A nanobody against a DUF6970 domain-containing protein

The starting design is a nanobody modelled against a DUF6970 domain-containing protein from Bacteroidota, which it meets with all three CDR loops. Structures and outcomes here are computational, each verdict coming from a prediction and none from an assay.

Target: MKYILLMSAGLMIFAACNKSGKITGGSACIKGKVTDFRSGTEICSSGATVKQYTFQSQNVYVFDQGTCGADFARPVLHENCDTLGFLGGIAGNGAINGQHFYDNATYVSTIWSN

Starting nanobody: QVKLQESGGGLVQPGESLTLSCAVSVRMFYAYDLGWYRQAPGKQREMVASISAVGTTKYLDSVKGRFTVSRDNTKNTVKLQMNSLKPEDTAIYYCNAKRVGSIPLEEYWGQGTQVTVSS

Co-folded model of the target and the binder:
């Protein structure tokens, strides 16, 4: 399935949202995880993101599938690709490693979106 | 196609060790809780050991101190080190993967590997 809509060779116009938008950050490991993430059939065709934050003095990455369906838990990965925890889900989890994430994280950038 | 493939089972003597390994071909392996279950003939399947996406482990009481579960997020594998094996550990051992926070539950099972501890 990859949505490379309107990507014709002759008139190379990418009119729709960047289905396979560029990956603009993260370690080599994180870039690999984003590449795998964006190719999945379970993420929304638009509105999915990977966002970088500084949290507990480290770079962390929130993988968000988007809101097109049942989008509950968002894994939070360390720069080394270890899973630190999950945000959202049935319990509405907001804490990672003992601290409320959005109260203690500083947004850095969106390294990929579609 | 998702595939869970167990290896490392076999026939051993009491007191010996085995290492089970499971290769898990899911996307976003880092978002799964993993586990080892076993089923002996005529008995219900039971959880033996689990390791969450963040590394938290749980064990069946009868295997605590003898079995160790671990995961490798680079190789997409989960392993069960089984030490001091006893005849009552004889069973088919199954690998399991559950996607954290999925509704309905996204869950996969391997085909199982036989562990036999003779007397």
């Amino acid at each position: 399935m990859k949505y490379i809509l309107l990507m014709s060779a002759g008139l190379m116009i990418f009119a729709a949202c960047n289905k396979s938008g560029k990956i603009t950050g993260g370690s080599a490991c994180i870039k690999g995880k984003v590449t795998d993430f964006r190719s999945g059939t379970e993420i929304c065709s638009s509105g999915a993101t990977v966002k970088q934050y500084t949290f507990q003095s480290q770079n962390v990455y929130v993988f968000d599938q988007g809101t097109c369906g049942a989008d509950f838990a968002r894994p939070v990965l360390h720069e080394n690709c270890d899973t630190l925890g999950f945000l959202g889900g049935i319990a509405g989890n907001g804490a990672i490693n003992g601290q409320h994430f959005y109260d203690n994280a500083t947004y850095v950038s969106t390294i990929w979106s579609n | 196609q998702v595939k869970l493939q167990e290896s490392g089972g076999g026939l051993v003597q009491p007191g010996e060790s085995l290492t089970l390994s499971c290769a898990v071909s899911v996307r976003m392996f880092y978002a799964y809780d993993l586990g080892w279950y076993r089923q002996a003939p005529g008995k219900q399947r039971e959880m033996v050991a689990s390791i969450s996406a963040v590394g938290t482990t749980k064990y069946l009481d009868s295997v605590k101190g003898r079995f160790t579960v671990s995961r490798d997020n680079t190789k997409n594998t989960v392993k069960l080190q089984m030490n001091s094996l006893k005849p009552e550990d004889t069973a088919i051992y199954y690998c399991n993967a559950k996607r954290v926070g999925s509704i309905p539950l996204e869950e996969y099972w391997g085909q199982g590997t036989q562990v036999t501890v003779s007397s």

Numbering is sequential along each chain, and residues are the nanobody's unless attributed to the target. In CDR1, Arg27 forms a salt bridge with target Asp36, Met28 lies against target Phe37 and Pro75, and Tyr30 contacts target Lys33, Pro75 and Leu77. Ala31, Ala53 and Val100 gather around target Phe86, and Ile103 meets target Ile90. Each design is built on and compared with the best so far, the baseline.

Binding is evaluated for Met28Tyr + Tyr30Gln, which is predicted to hurt it greatly. No reliable pose emerges. A bulky ring replaces the flexible methionine beside target Phe37, while a polar amide replaces the ring on target Pro75 and Leu77; either could spoil the fit.

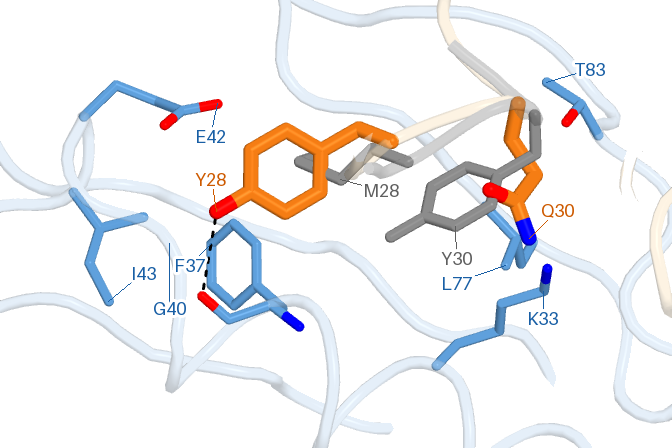
Met28Tyr + Tyr30Gln near target Phe37 and Leu77, with old side chains gray, new ones orange and target residues blue. Throughout, dashed lines are the polar contacts of just the one model drawn; the text follows the consensus of the predictions, so the two can differ.

If Arg27Val + Val54Arg is made, binding is likely to be much poorer. The model cannot place this design with confidence. Valine cannot reproduce the polar bonds to target Asp36 and Ser39, and arginine brings bulk and charge to CDR2's contact with target Thr83 and Leu84.

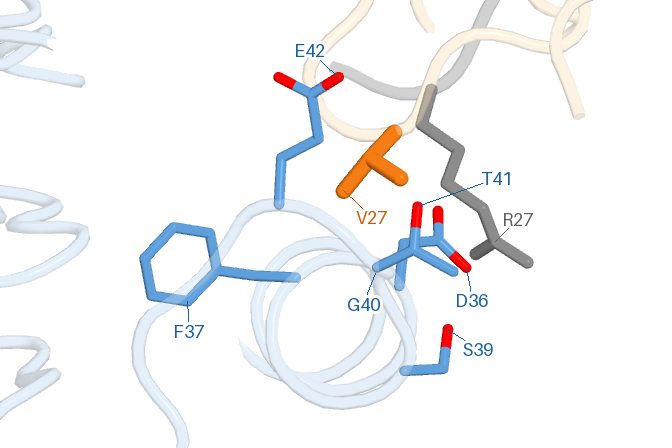
Arg27Val near target Asp36 and Ser39.

Benchmarked against the baseline, Arg27Lys + Gly101Arg ranks higher for predicted binding. Lys27 keeps a hydrogen bond to target Ser39, although the salt bridge and Met28's backbone bond to target Asp36 disappear. Where glycine only grazed the surface, Arg101 rests on target Ala73 and hydrogen-bonds to the backbone of target Gly88. This foothold may outweigh the losses, though neither mutation is isolated. The pair becomes the baseline.

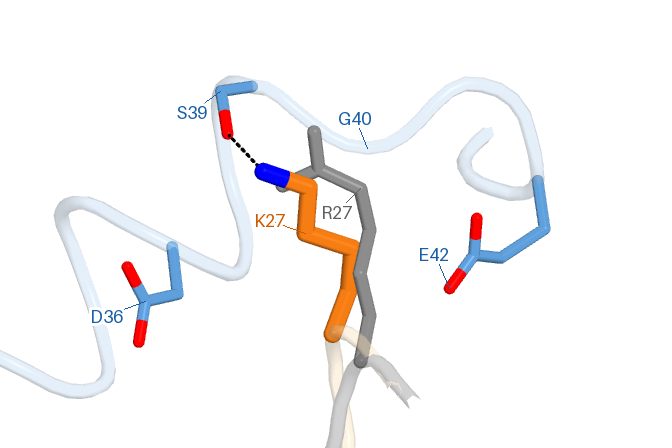
Arg27Lys near target Asp36 and Ser39.

The expected effect of Met28Phe + Tyr30Phe + Arg101Leu on affinity is strongly detrimental. Phe30 keeps tyrosine's contacts, but Phe28 leaves target Gln65 and Pro75 for target Gly40, Glu42 and Ile43. Leu101 cannot bond to target Gly88, and Lys27 loses target Ser39. The displacement and lost bonds are plausible causes.

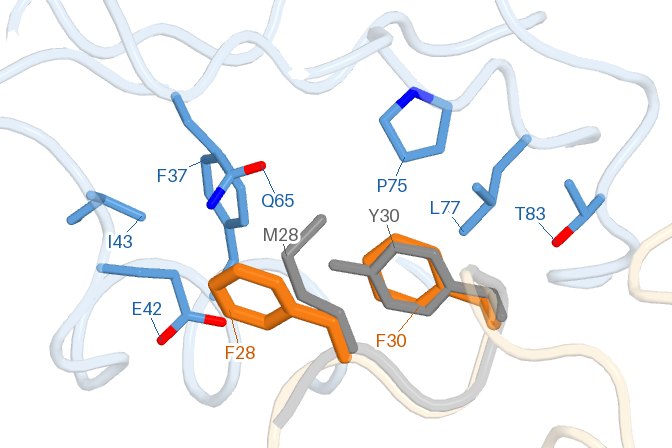
Met28Phe + Tyr30Phe near target Phe37, Ile43 and Pro75.

Evaluated next, Lys27Leu + Met28Asp + Tyr30Ala hurts predicted binding severely. Its placement is uncertain. The mutations remove a hydrogen-bond donor, put a carboxylate beside target Phe37 and strip the ring from target Phe63, Pro75 and Leu77, probably leaving CDR1 little to hold.

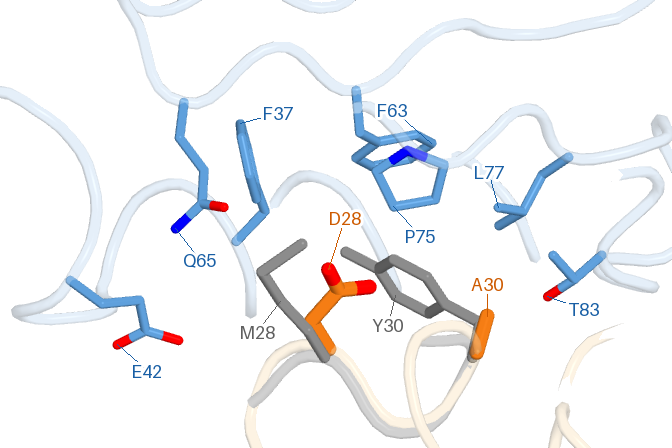
Met28Asp + Tyr30Ala, overlaid on the earlier pose, near target Phe37 and Pro75.

With Tyr30Leu + Ala53Trp, binding is likely to be far poorer. No dependable pose is found. Leucine is hydrophobic but lacks the ring's broad face, and tryptophan may be too large for alanine's place against target Phe86.

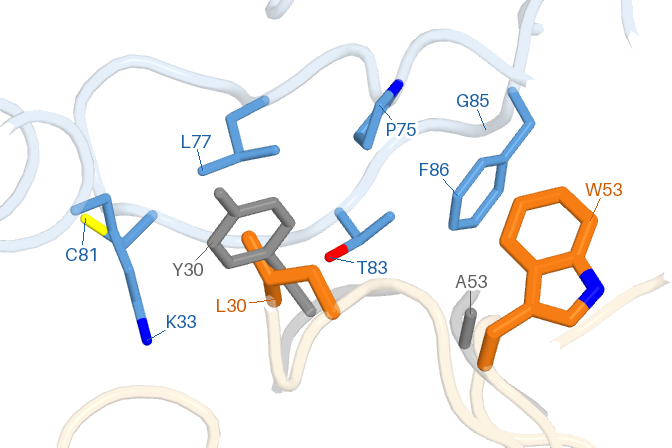
Tyr30Leu + Ala53Trp near target Pro75, Leu77 and Phe86.

Against the baseline, Met28Phe + Arg99Pro + Arg101Gly ranks much lower for predicted binding. The model settles on no clear arrangement. Besides enlarging residue 28, the design removes the side chains bonded to target Gln65 and Gly88, and proline may distort CDR3.

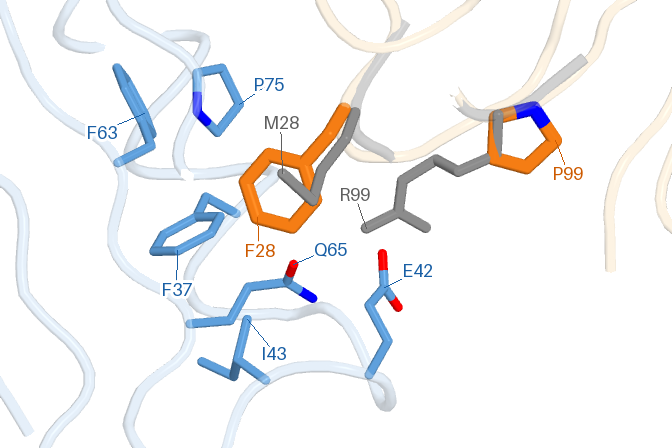
Met28Phe + Arg99Pro, overlaid on the earlier pose, near target Phe37 and Gln65.

The effect of Met28Leu + Ala53Asn on affinity is expected to be very detrimental. The pose is again unresolved. Branched leucine may fit less well than methionine between target Phe37 and Pro75, or asparagine may be too large and polar beside target Phe86.

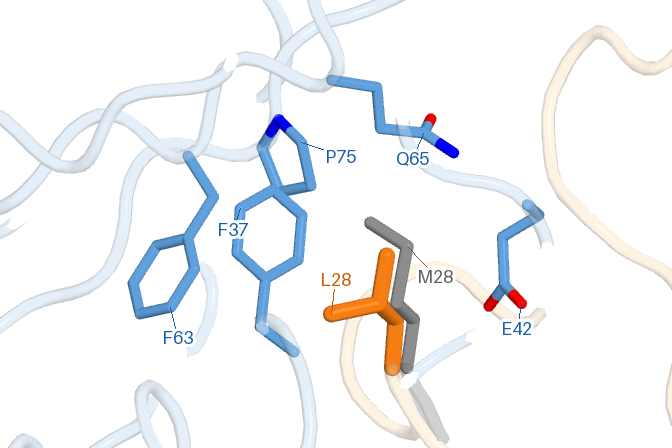
Met28Leu, overlaid on the earlier pose, near target Phe37 and Pro75.

Binding is evaluated for Tyr30Phe alone, which is predicted to help. The ring still contacts target Lys33, Phe63, Pro75 and Leu77, and the backbone still bonds to target Thr83. These unchanged contacts do not explain the gain; perhaps the hydroxyl was poorly accommodated on this largely nonpolar patch. The earlier loss involving Tyr30Phe thus probably came from Met28Phe, Arg101Leu or both. Phe30 joins the baseline.

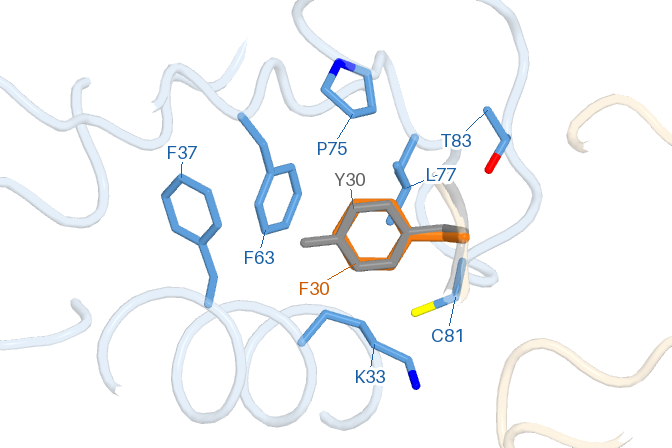
Tyr30Phe near target Phe63, Pro75 and Leu77.

If Leu34Val + Arg101Phe is made, binding is likely to be comparable. Residue 34 makes no consistent target contact in either form. Phe101 stays on target Ala73 and trades the bond to target Gly88 for packing against target Phe86, apparently an even exchange. The baseline stands.

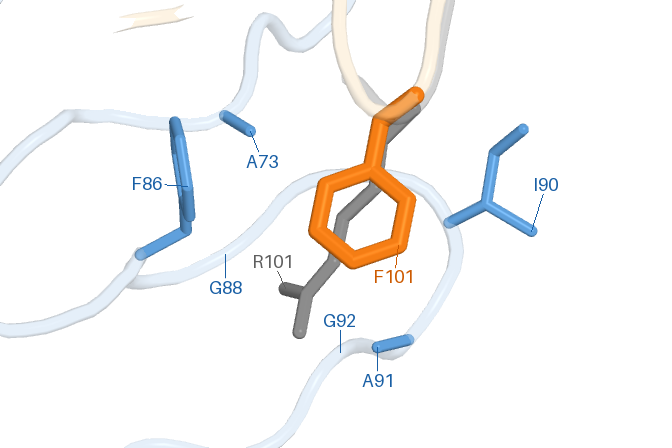
Arg101Phe near target Ala73, Phe86 and Gly88.

Benchmarked against the baseline, Glu106Gln ranks about equally for predicted binding. Glutamate had no stable contact, and glutamine only brushes target Glu42 and Phe72. Met28 gains contact with target Gln65, but Arg101 loses target Gly88 and Ile103 loses target Ile90. The mutation is not kept.

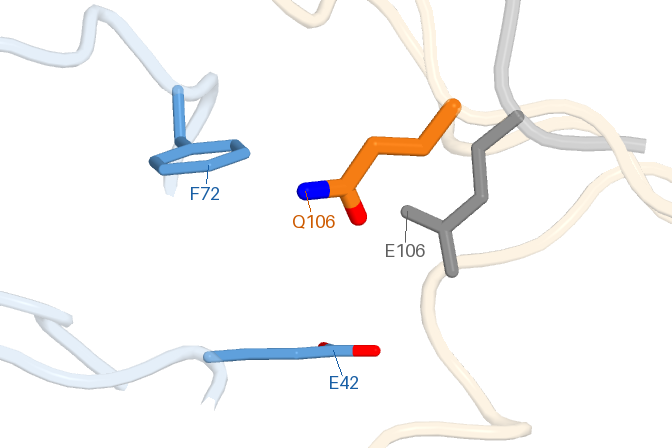
Glu106Gln near target Glu42 and Phe72.

For Arg101Tyr, no appreciable effect on affinity is expected. Tyrosine lies against target Ala73 and Phe86, and a hydrogen bond to target Asn93 replaces the one to target Gly88. The site seems not to require positive charge, but Arg101 stays.

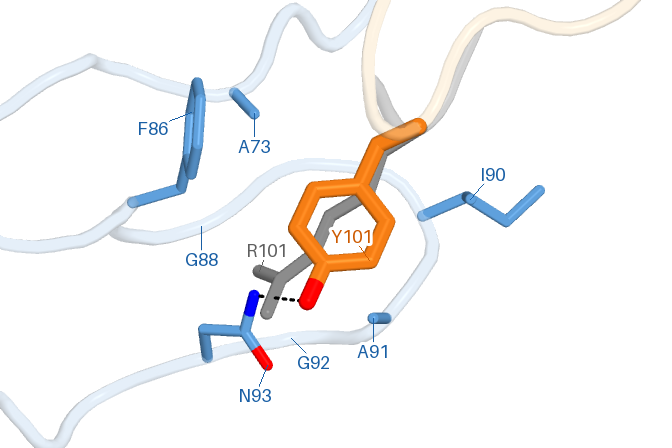
Arg101Tyr near target Ala73, Phe86 and Asn93.

On evaluation, Lys27Val + Val54Ser + Arg99Leu is predicted to hurt binding badly. No trustworthy complex results. Nonpolar side chains replace those bonded to target Ser39 and Gln65, while serine offers target Thr83 less packing surface; their separate costs are unknown.

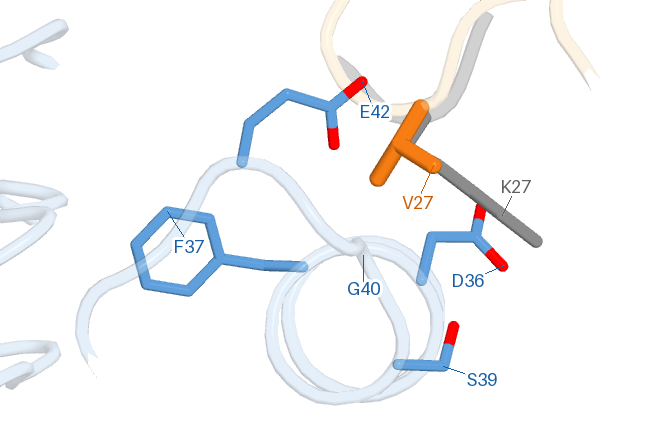
Lys27Val near target Asp36 and Ser39.

If Phe30Leu + Ala53Val + Arg101Thr is made, binding is likely to be much poorer. The nanobody's position is uncertain. Residue 30 again loses its ring, valine may crowd target Phe86, and threonine is probably too short to reach target Gly88.

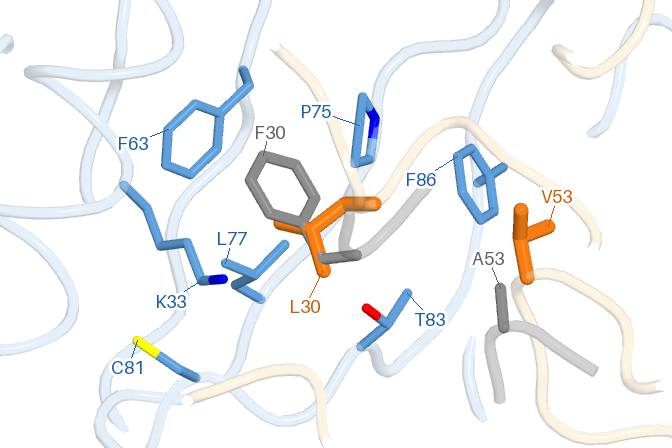
Phe30Leu + Ala53Val near target Pro75, Leu77 and Phe86.

Compared with the baseline, Ala53Met + Arg101Val + Ile103Leu ranks far lower for predicted binding. No convincing pose appears. Enlarging residue 53 beside target Phe86 is again suspect, although valine also forfeits arginine's hydrogen bond and leucine changes the shape presented to target Ile90.

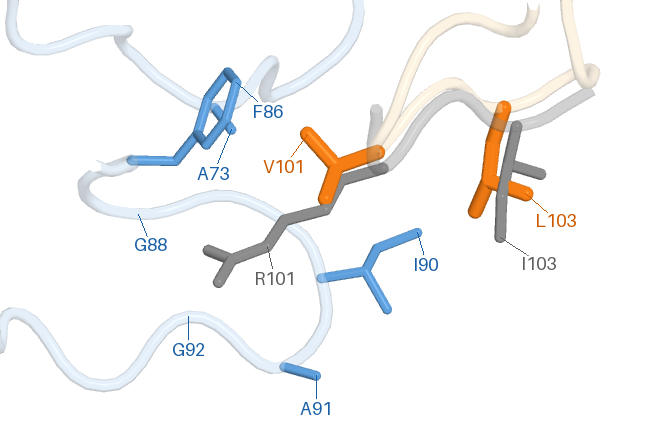
Arg101Val + Ile103Leu, overlaid on the earlier pose, near target Ala73 and Ile90.

The expected effect of Val26Thr + Ile103Arg + Glu106Gln on affinity is beneficial. Thr26 hydrogen-bonds to target Glu42, where valine made no lasting contact. Arg103 retains the packing on target Ile90 and adds a backbone-to-backbone bond with target Asp71, while Gln106 rests on target Phe72. CDR1 adjusts: Lys27 trades target Ser39 for Asp36, Met28 trades target Pro75 for Gln65, and Ala31 moves from target Phe86 to Pro75. Since Glu106Gln alone was neutral, the gain probably needs at least one of its partners. All three enter the baseline.

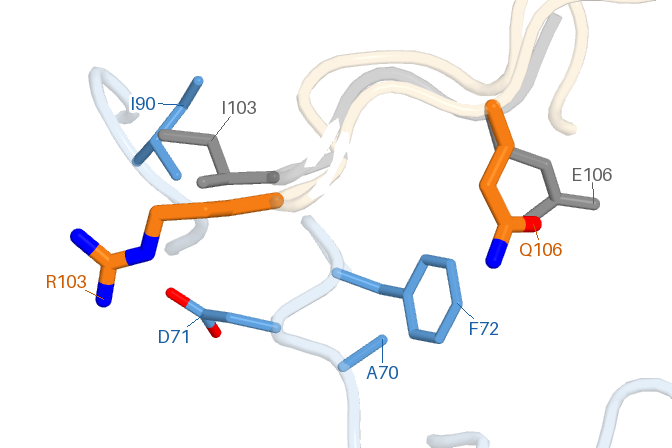
Ile103Arg + Glu106Gln near target Asp71, Phe72 and Ile90, with the old nanobody overlaid on the new pose.

Binding is evaluated for Lys27Arg + Arg101Tyr, which is predicted to hurt it. Arg27 restores the salt bridge with target Asp36. Tyr101 keeps its contacts with target Ala73 but packs against target Phe86 instead of bonding to its backbone. Arg101Tyr was neutral on an earlier baseline, so either that bond now matters or arginine suits position 27 less well despite its salt bridge. The baseline is retained.

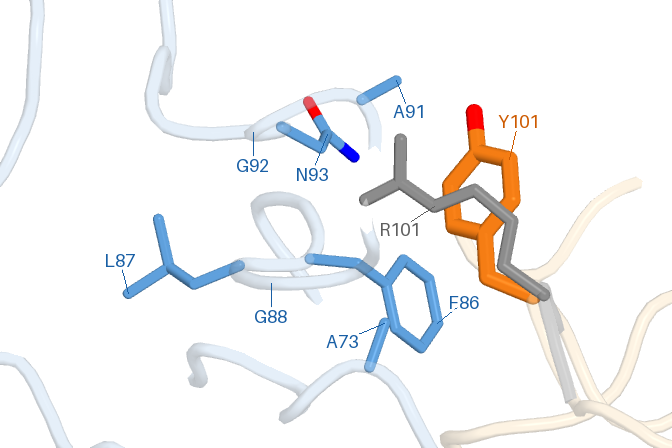
Arg101Tyr near target Ala73 and Phe86.

The best design overall carries Val26Thr + Arg27Lys + Tyr30Phe + Gly101Arg + Ile103Arg + Glu106Gln. Its interface is modelled with confidence, and its predicted binding is far better than the starting design's.

Final nanobody: QVKLQESGGGLVQPGESLTLSCAVSTKMFFAYDLGWYRQAPGKQREMVASISAVGTTKYLDSVKGRFTVSRDNTKNTVKLQMNSLKPEDTAIYYCNAKRVRSRPLQEYWGQGTQVTVSS

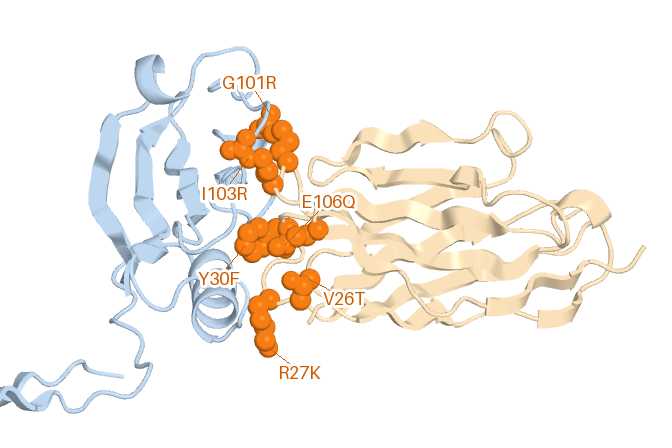
The final complex, target pale blue and nanobody pale orange, with side chains that differ from the start as orange spheres.

On this target, the predictions favor a nonpolar core with hydrogen bonds around it. Position 30 suits an aromatic ring against target Phe63, Pro75 and Leu77, with phenylalanine preferred to tyrosine. Flexible Met28 beside target Phe37 and small Ala53 against target Phe86 appear best left alone, as do Val54 by target Thr83 and Arg99 bonded to target Gln65. Around this core, the favored combination has Thr26 bonding to target Glu42, Lys27 by target Asp36, Arg103 along target Asp71 and Ile90, and neutral Gln106 on target Phe72. Position 101 takes a large side chain over target Ala73: arginine in the best design, with aromatic rings tolerated on an earlier baseline.

The predictions disfavor losing the ring at 30, replacing methionine at 28, enlarging 53 and putting nonpolar residues at 27 or 99. Those mutations were tried only in combinations, so the individual blame remains an inference.